# Designing a minibinder for a Bacteroidaceae DUF4412 protein

The target is a DUF4412 domain-containing protein from Bacteroidaceae.

Target sequence: MRMKKRYLLGFLTACLWSTGMLSAQTAVSDTLKFVFKLHGQTRRYQVVFCQQGENIQMNWGIERNLHWQSGSYTMTPEALKNGKQLCFLQPEDGNHLTLSSLETAYVLPQSALQQLKEKGSMEFNRTVYDRVADESEKNAGRPLLHVVDRHEGGEMWIWDNPSLPVVWRMKNNPLEINWQVEVK

Starting binder sequence: GEEERRRDERTVRKYALRLASKGRQMSPEDQAAIIQEYVEHPGEAGLTEREARMLAAELRKELAE

Co-folded model of the target and the binder:
Amino acid sequence: MRMKKRYLLGFLTACLWSTGMLSAQTAVSDTLKFVFKLHGQTRRYQVVFCQQGENIQMNWGIERNLHWQSGSYTMTPEALKNGKQLCFLQPEDGNHLTLSSLETAYVLPQSALQQLKEKGSMEFNRTVYDRVADESEKNAGRPLLHVVDRHEGGEMWIWDNPSLPVVWRMKNNPLEINWQVEVK
Amino acid sequence: GEEERRRDERTVRKYALRLASKGRQMSPEDQAAIIQEYVEHPGEAGLTEREARMLAAELRKELAE
């Protein structure tokens, strides 16, 4: 059974045009390298946050065994404002997920950031974090907010950037999902 | 005791943080089925029966919203 060549060519042209339309997303971050260390293995994800309408889309990619894997998590305006936890889903190749209004991907919601800056503490990730203003809040001219989980002792460092408060480092997370962003 | 309760709460929080995200990507029917599987087979997930009931209650509450 032969396929009409005219239809196939039109399909390929439409795919190329759609690819060009994907470039209409506006990056709101540099390419960030999230470095995860898991039991002697190091994985370096490339991450770019993009404005997509009123949403922010976290695009991630990684090369493993000469194969590029990629996907995205899309954060709604409600999640970016009032989210209650990070999304801890493991990245899966080809998955493009829109997160619920309760979840963000590797950024702190505005309400939590405001609590932290105003009160020195915040409710997030089903716990309470207290700010510790120490030397670890300096990272090559990038101001961080260092917080410690009051109950479990896990730690986060939040980039003090109101437009995109990235969780720059995660340490001693109870789920053992820890990372640090590399500047290069 | 209080130490046992704290351990149960830590375990439930750990599972809830991960599973609520996964559950929010599921249909309500699939959500109910996976929660029931934890209740019926807690040992396969490394949970006590008490922990599984606590987790199920937490997930049912959160996923209903």

Nothing here was measured in a laboratory: all structures and effects on binding are a model's predictions.

## 1. Ser21 to Val

The first mutant swaps Ser21 to Val in the binder's first helix, and it comes out behind the start in the prediction. Serine rests against target Leu89 and hydrogen-bonds to target Glu103. With valine, the model cannot place the binder reliably. Valine lacks the hydroxyl and branches near the backbone, so it may be too wide here. The start remains the working design.

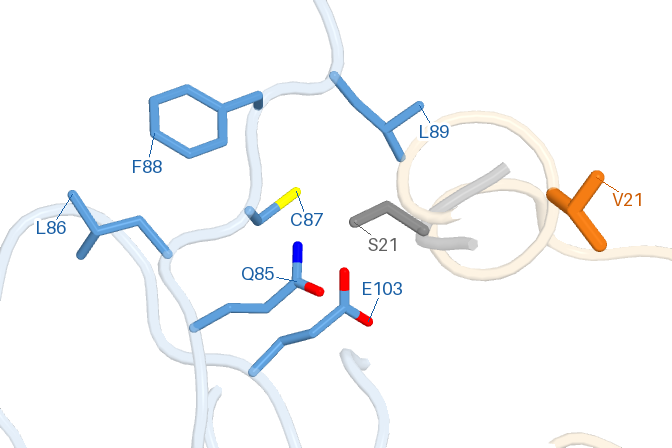
Ser21 to Val, overlaid on the earlier pose, with the old side chain gray, the new one orange, and target residues including Leu89 and Glu103 blue. The close-ups each come from a single predicted structure, whose polar contacts are dashed; the text follows the consensus of the predictions, so the two can differ.

## 2. Arg18 to Leu and Lys22 to Pro

Swapping Arg18 to Leu and Lys22 to Pro, both in helix 1, is expected to hurt. The original side chains only graze target Leu175 and Leu89, respectively, yet the mutant has no dependable bound structure. Such light contacts do not explain the setback, and neither swap can be blamed individually.

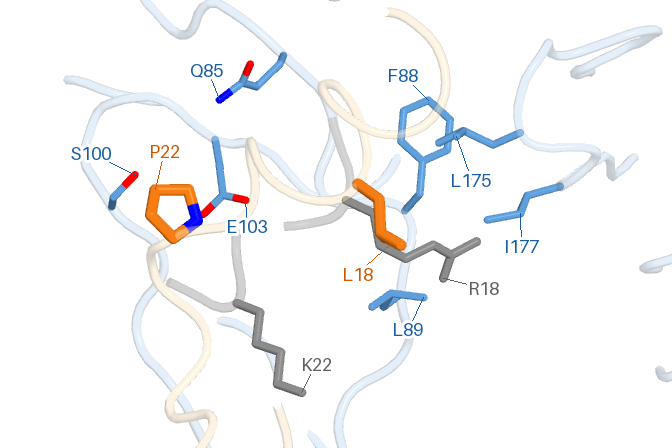
Arg18 to Leu and Lys22 to Pro, near target Phe88, Leu89 and Leu175.

## 3. Ala20 to Leu

Ala20 to Leu, in helix 1, comes out ahead in the prediction. Alanine just reaches target Arg126, while leucine also brushes target Gln85 and Glu103. Nearby, binder Ser21 gains a hydrogen bond to the backbone of target Phe88, and binder Arg24 gains one to target Gln85. Since leucine's own contacts are light, its bulk may help by settling its neighbors against the target. This mutant becomes the working design.

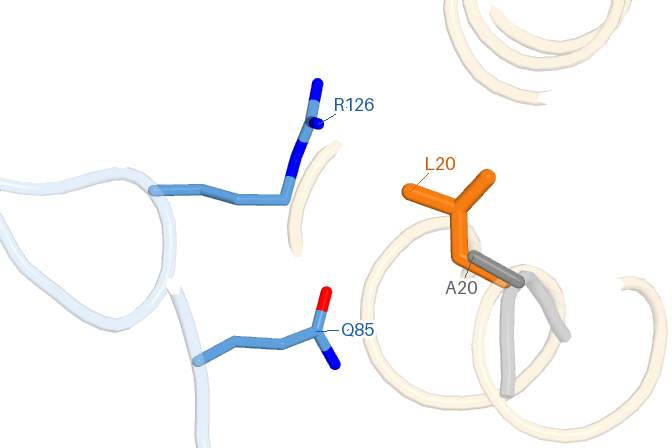
Ala20 to Leu, beside target Gln85 and Arg126.

## 4. Leu17 to Tyr

Changing Leu17 to Tyr in helix 1 is expected to hurt badly. Leucine nestles among target Gln85, Phe88, Asn125 and Arg126, and its backbone hydrogen-bonds to that glutamine. The tyrosine mutant cannot be positioned with confidence, perhaps because a large, rigid ring does not fit between these loop residues.

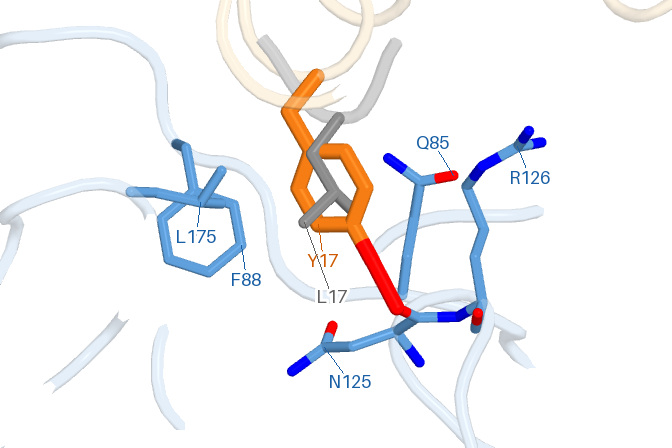
Leu17 to Tyr, among target Gln85, Phe88, Asn125, Arg126 and Leu175.

## 5. Arg24 to Gly

Farther along helix 1, Arg24 to Gly falls far behind in the prediction. Arginine lies against target Ser100 and Leu102, hydrogen-bonds to target Gln85 and forms a salt bridge with target Glu103. Glycine has no side chain to reach them, and no convincing complex emerges. Lost reach and charge probably matter, and glycine may also loosen the helix.

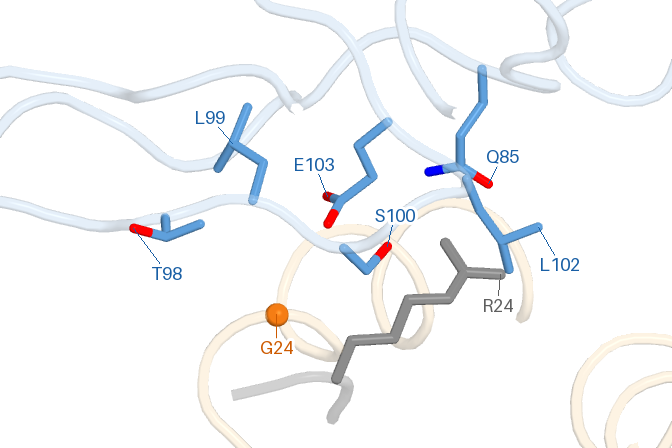
Arg24 to Gly, facing target Gln85, Ser100, Leu102 and Glu103.

## 6. Leu17 to Ser

The swap of Leu17 to Ser comes out far behind the working design in the prediction. Where leucine fills the space between target Gln85, Phe88, Asn125 and Arg126, serine leaves the binder's placement uncertain. A small polar side chain probably buries too little surface to anchor the helix.

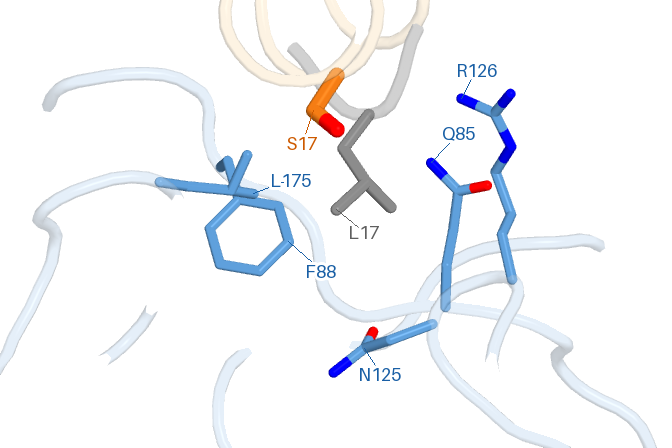
Leu17 to Ser, with target Gln85, Phe88, Asn125 and Arg126.

## 7. Leu17 to Val and Gln25 to Asp

This mutant pairs Leu17 to Val with Gln25 to Asp in helix 1, and it is expected to hurt greatly. Valine remains hydrophobic but has less reach than leucine. Aspartate puts a shorter, charged side chain where glutamine hydrogen-bonds to the backbone of target Thr98. The model finds no trustworthy arrangement, and either swap or both could be responsible.

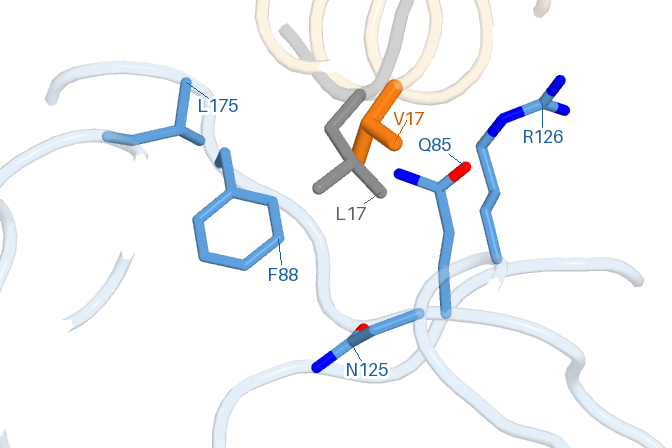
Leu17 to Val, overlaid on the earlier pose among target Gln85, Phe88, Asn125 and Arg126.

## 8. Arg18 to Leu

On its own, Arg18 to Leu comes out about level in the prediction. Arginine only skims target Gln90, whereas leucine sits against target Phe88, a suitable hydrophobic partner. However, binder Ser21 loses its hydrogen bond to that phenylalanine's backbone. Gain and loss may cancel, and the working design keeps Arg18.

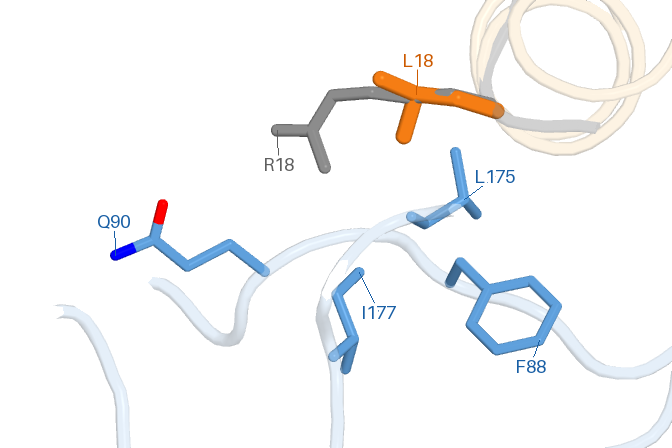
Arg18 to Leu, near target Phe88, Gln90, Leu175 and Ile177.

## 9. Leu17 to Glu

Swapping Leu17 to Glu is expected to hurt severely. Leucine's fit against target Phe88 and the surrounding loops gives way to an unreliable complex. Target Arg126 might seem a partner for glutamate, but the cost of partly burying a charge probably outweighs that attraction.

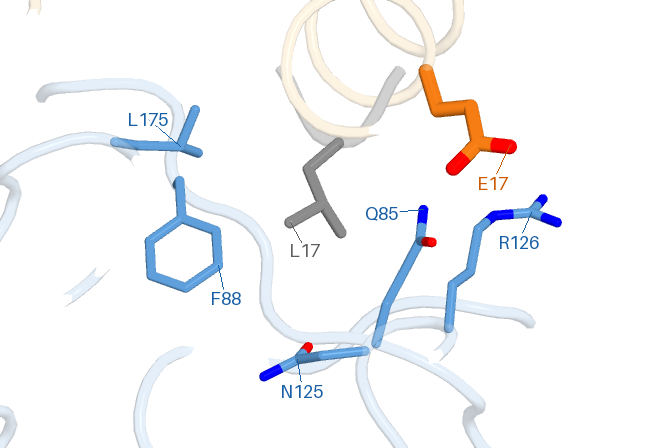
Leu17 to Glu, shown with target Gln85, Phe88 and Arg126.

## 10. Arg10 to Val and Glu58 to Gln

Arg10 to Val in helix 1, combined with Glu58 to Gln in helix 3, comes out behind in the prediction. Valine still contacts target Glu152, though without arginine's complementary charge. Glutamine still lies against target Arg126 but loses glutamate's salt bridge. Both swaps remove a charge near an opposite one, and this mutant cannot show which change matters.

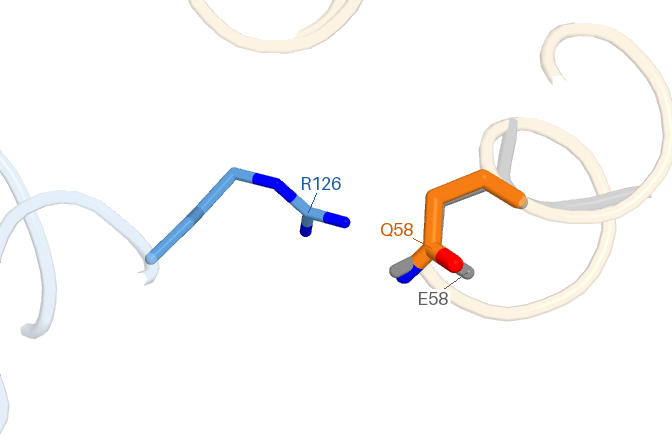
Glu58 to Gln, beside target Arg126.

## 11. Glu58 to Thr

Glu58 to Thr, in helix 3, is expected to help. Glutamate presses against target Arg126 and forms a salt bridge with it, while threonine hardly reaches it. The contacts do not explain the gain, but they suggest that this particular salt bridge is dispensable. Thr58 joins Leu20 in the working design.

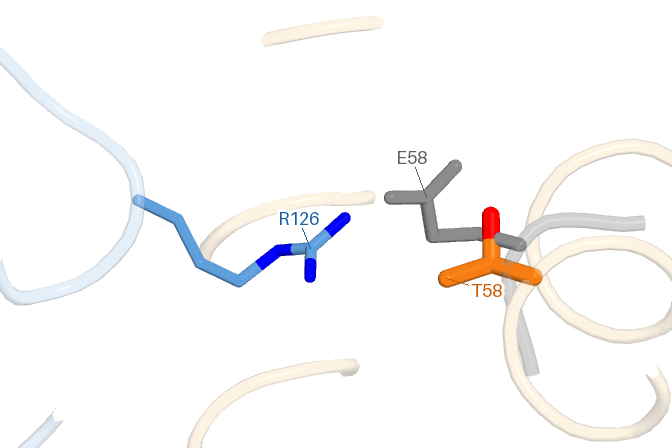
Glu58 to Thr, next to target Arg126.

## 12. Glu62 to Lys

One turn along helix 3, Glu62 to Lys lands far behind in the prediction. Glutamate forms a salt bridge with target Arg126, and with lysine the model cannot settle on a binding position. Reversing the charge probably turns attraction into repulsion.

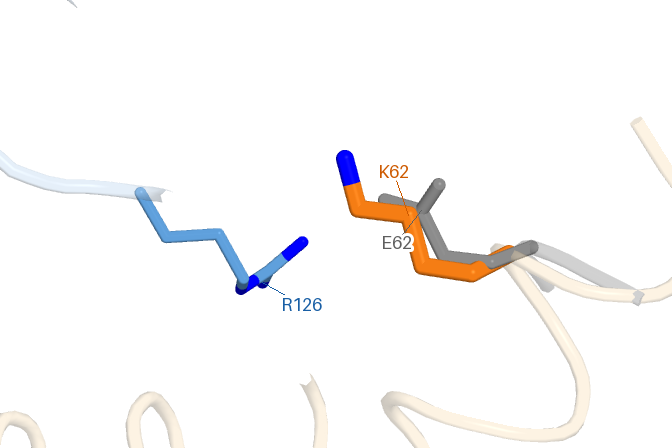
Glu62 to Lys, overlaid on the earlier pose beside target Arg126.

## 13. Lys14 to Asp and Leu20 to His

Together, the helix 1 swaps Lys14 to Asp and Leu20 to His are expected to hurt substantially. Lysine lies along target Pro174 and Leu175, and leucine lightly meets target Gln85, Glu103 and Arg126. The mutant's placement is doubtful. Aspartate lacks lysine's long hydrocarbon stem, and histidine brings a polar ring where leucine was favored, but their effects cannot be separated.

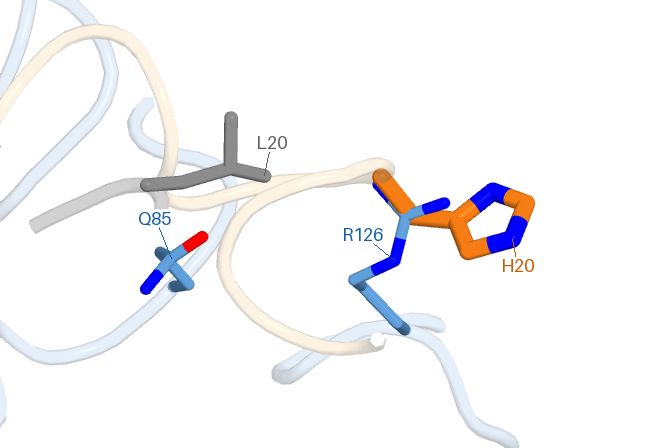
Leu20 to His, overlaid on the earlier pose near target Gln85 and Arg126.

## 14. Arg18 to Leu and Gly23 to Leu

Arg18 to Leu with Gly23 to Leu, both in helix 1, comes out ahead in the prediction. Binder Leu18 rests on target Leu175, where arginine only brushed that residue and target Ile177. Position 23 makes no lasting target contact before or after. Meanwhile, binder Leu17 loses contact with target Phe88, and binder Ser21 loses hydrogen bonds to target Gln85 and the Phe88 backbone.

The new hydrophobic contact may contribute, and replacing glycine may steady the helix, though neither effect is isolated here. Both swaps enter the working design.

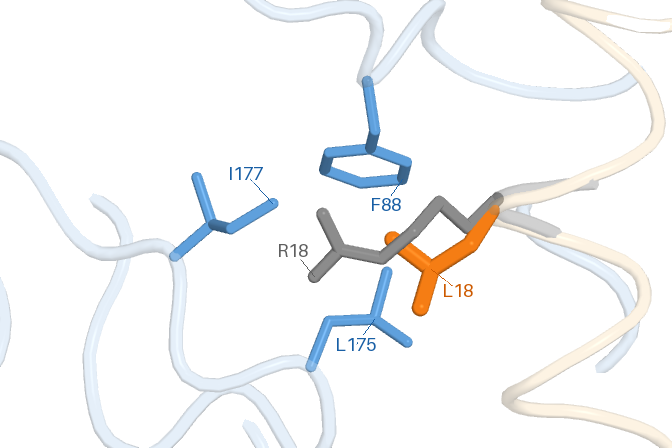
Arg18 to Leu, with target Phe88, Leu175 and Ile177.

## 15. Lys14 to Arg and Ser21 to Ala

Swapping Lys14 to Arg and Ser21 to Ala leaves the prediction essentially unchanged. Arginine keeps lysine's contact with target Leu175, reaches target Pro174 and adds a salt bridge to target Glu152. Alanine stays against target Leu89 but gives up serine's hydrogen bond to target Glu103. The swaps may offset each other, or each may matter little. Neither is kept.

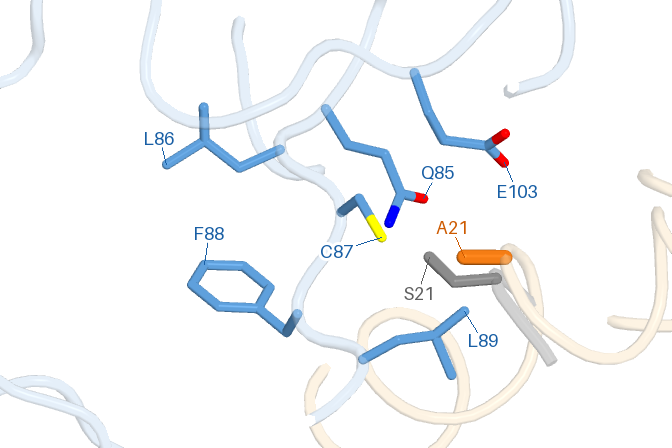
Ser21 to Ala, near target Phe88, Leu89 and Glu103.

## 16. Leu17 to His and Arg24 to His

The mutant carrying Leu17 to His and Arg24 to His comes out far behind in the prediction. In the working design, leucine fits among target Gln85, Asn125, Arg126 and Leu175, while arginine pairs with target Glu103. No reliable complex is found after the swaps. Histidine is more polar than leucine, shorter than arginine and usually uncharged, so it could be a poor substitute at either site.

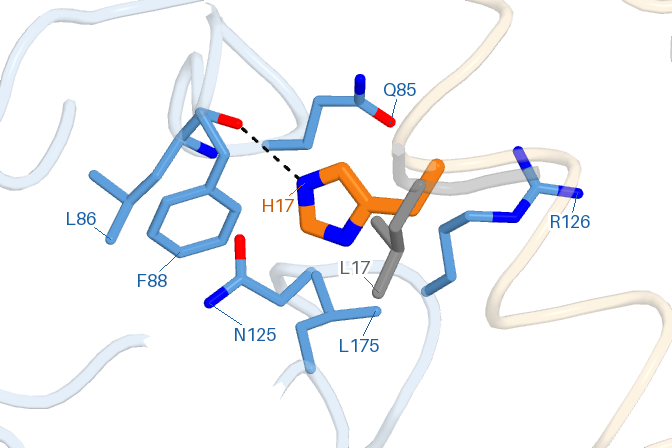
Leu17 to His, among target Gln85, Asn125, Arg126 and Leu175.

## 17. Ser21 to Lys

Ser21 to Lys is expected to hurt considerably. Serine touches target Leu89 and hydrogen-bonds to target Glu103. Lysine could in principle pair with that glutamate, yet the binder's position becomes uncertain. With valine also disfavored and alanine tolerated in a paired swap, lack of room is a likely explanation.

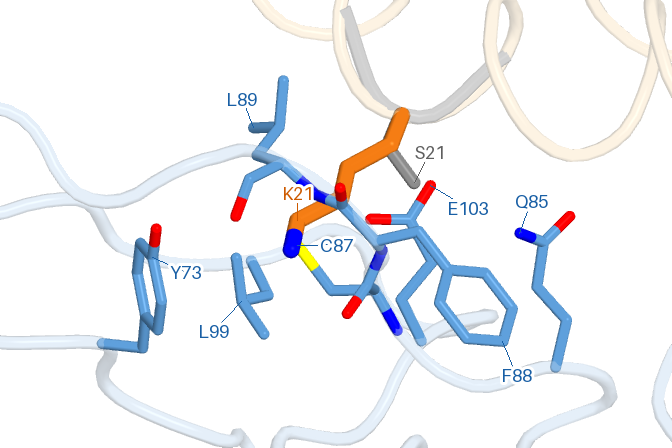
Ser21 to Lys, overlaid on the earlier pose near target Cys87, Leu89, Leu99 and Glu103.

## 18. Lys22 to Pro and Arg24 to Lys

Lys22 to Pro together with Arg24 to Lys, late in helix 1, is expected to help. Proline preserves the contact with target Leu89. Binder Lys24 stays against target Ser100 but loses arginine's interactions with target Gln85, Leu102 and Glu103. Binder Leu20 now sits firmly against target Gln85 and Leu102, and binder Gln25 gains contact with target Leu97.

A small shift of this helical stretch may trade polar bonds for closer packing, although neither swap can take the credit alone. Both are carried forward.

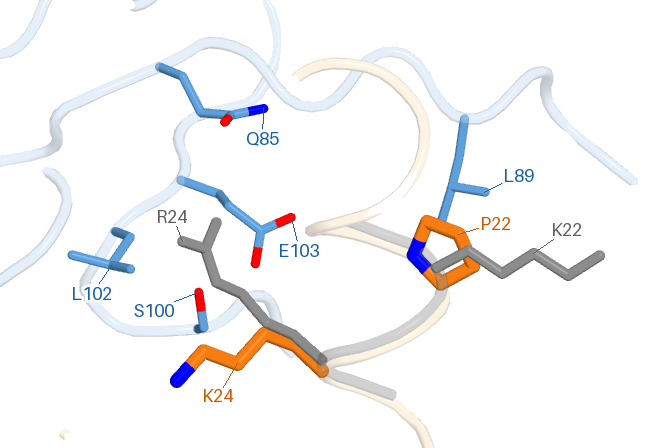
Arg24 to Lys and Lys22 to Pro, with target Leu89, Ser100, Leu102 and Glu103.

## The resulting design and what the target wants

Mutant 18 is the best overall and comes out far ahead of the start in the prediction, with a confidently modelled interface. It carries Arg18 to Leu, Ala20 to Leu, Lys22 to Pro, Gly23 to Leu, Arg24 to Lys and Glu58 to Thr.

Final binder sequence: GEEERRRDERTVRKYALLLLSPLKQMSPEDQAAIIQEYVEHPGEAGLTEREARMLAATLRKELAE

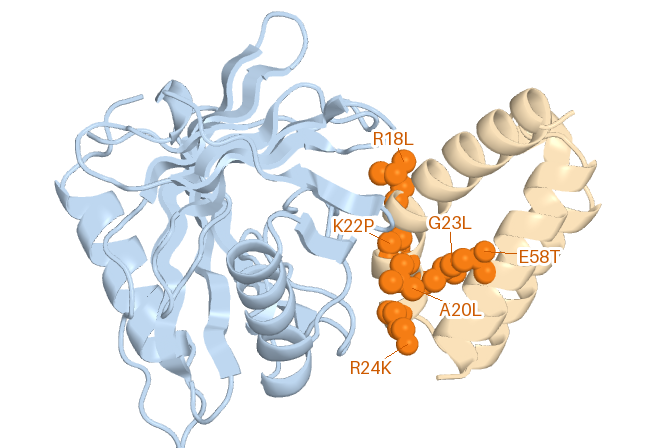
The whole final complex, with the target pale blue, the binder pale orange and side chains that differ from the start as orange spheres.

The predictions favor a binder whose first helix carries most of the interface. Position 17 calls for leucine, seated among target Gln85, Asn125, Arg126 and Leu175. Leucine is also favored at 20, against target Gln85 and Leu102, and a small residue such as serine at 21, beside target Leu89 and Glu103. Position 24 appears to suit a long, positive side chain. Binder Leu18 with Leu23, and Pro22 with Lys24, are supported as pairs.

Around this center, the final model places binder Arg10 against target Glu152, binder Lys14 against target Leu175, and binder Gln25 at the backbone of target Thr98. Binder Arg13, which was never varied, forms salt bridges with target Asp149 and Glu152. On helix 3, facing target Arg126, the predictions favor glutamate at 62 and threonine at 58.

They argue against aromatic, small polar or acidic replacements for binder Leu17, branched or long side chains at 21, glycine at 24, and a positive charge at 62.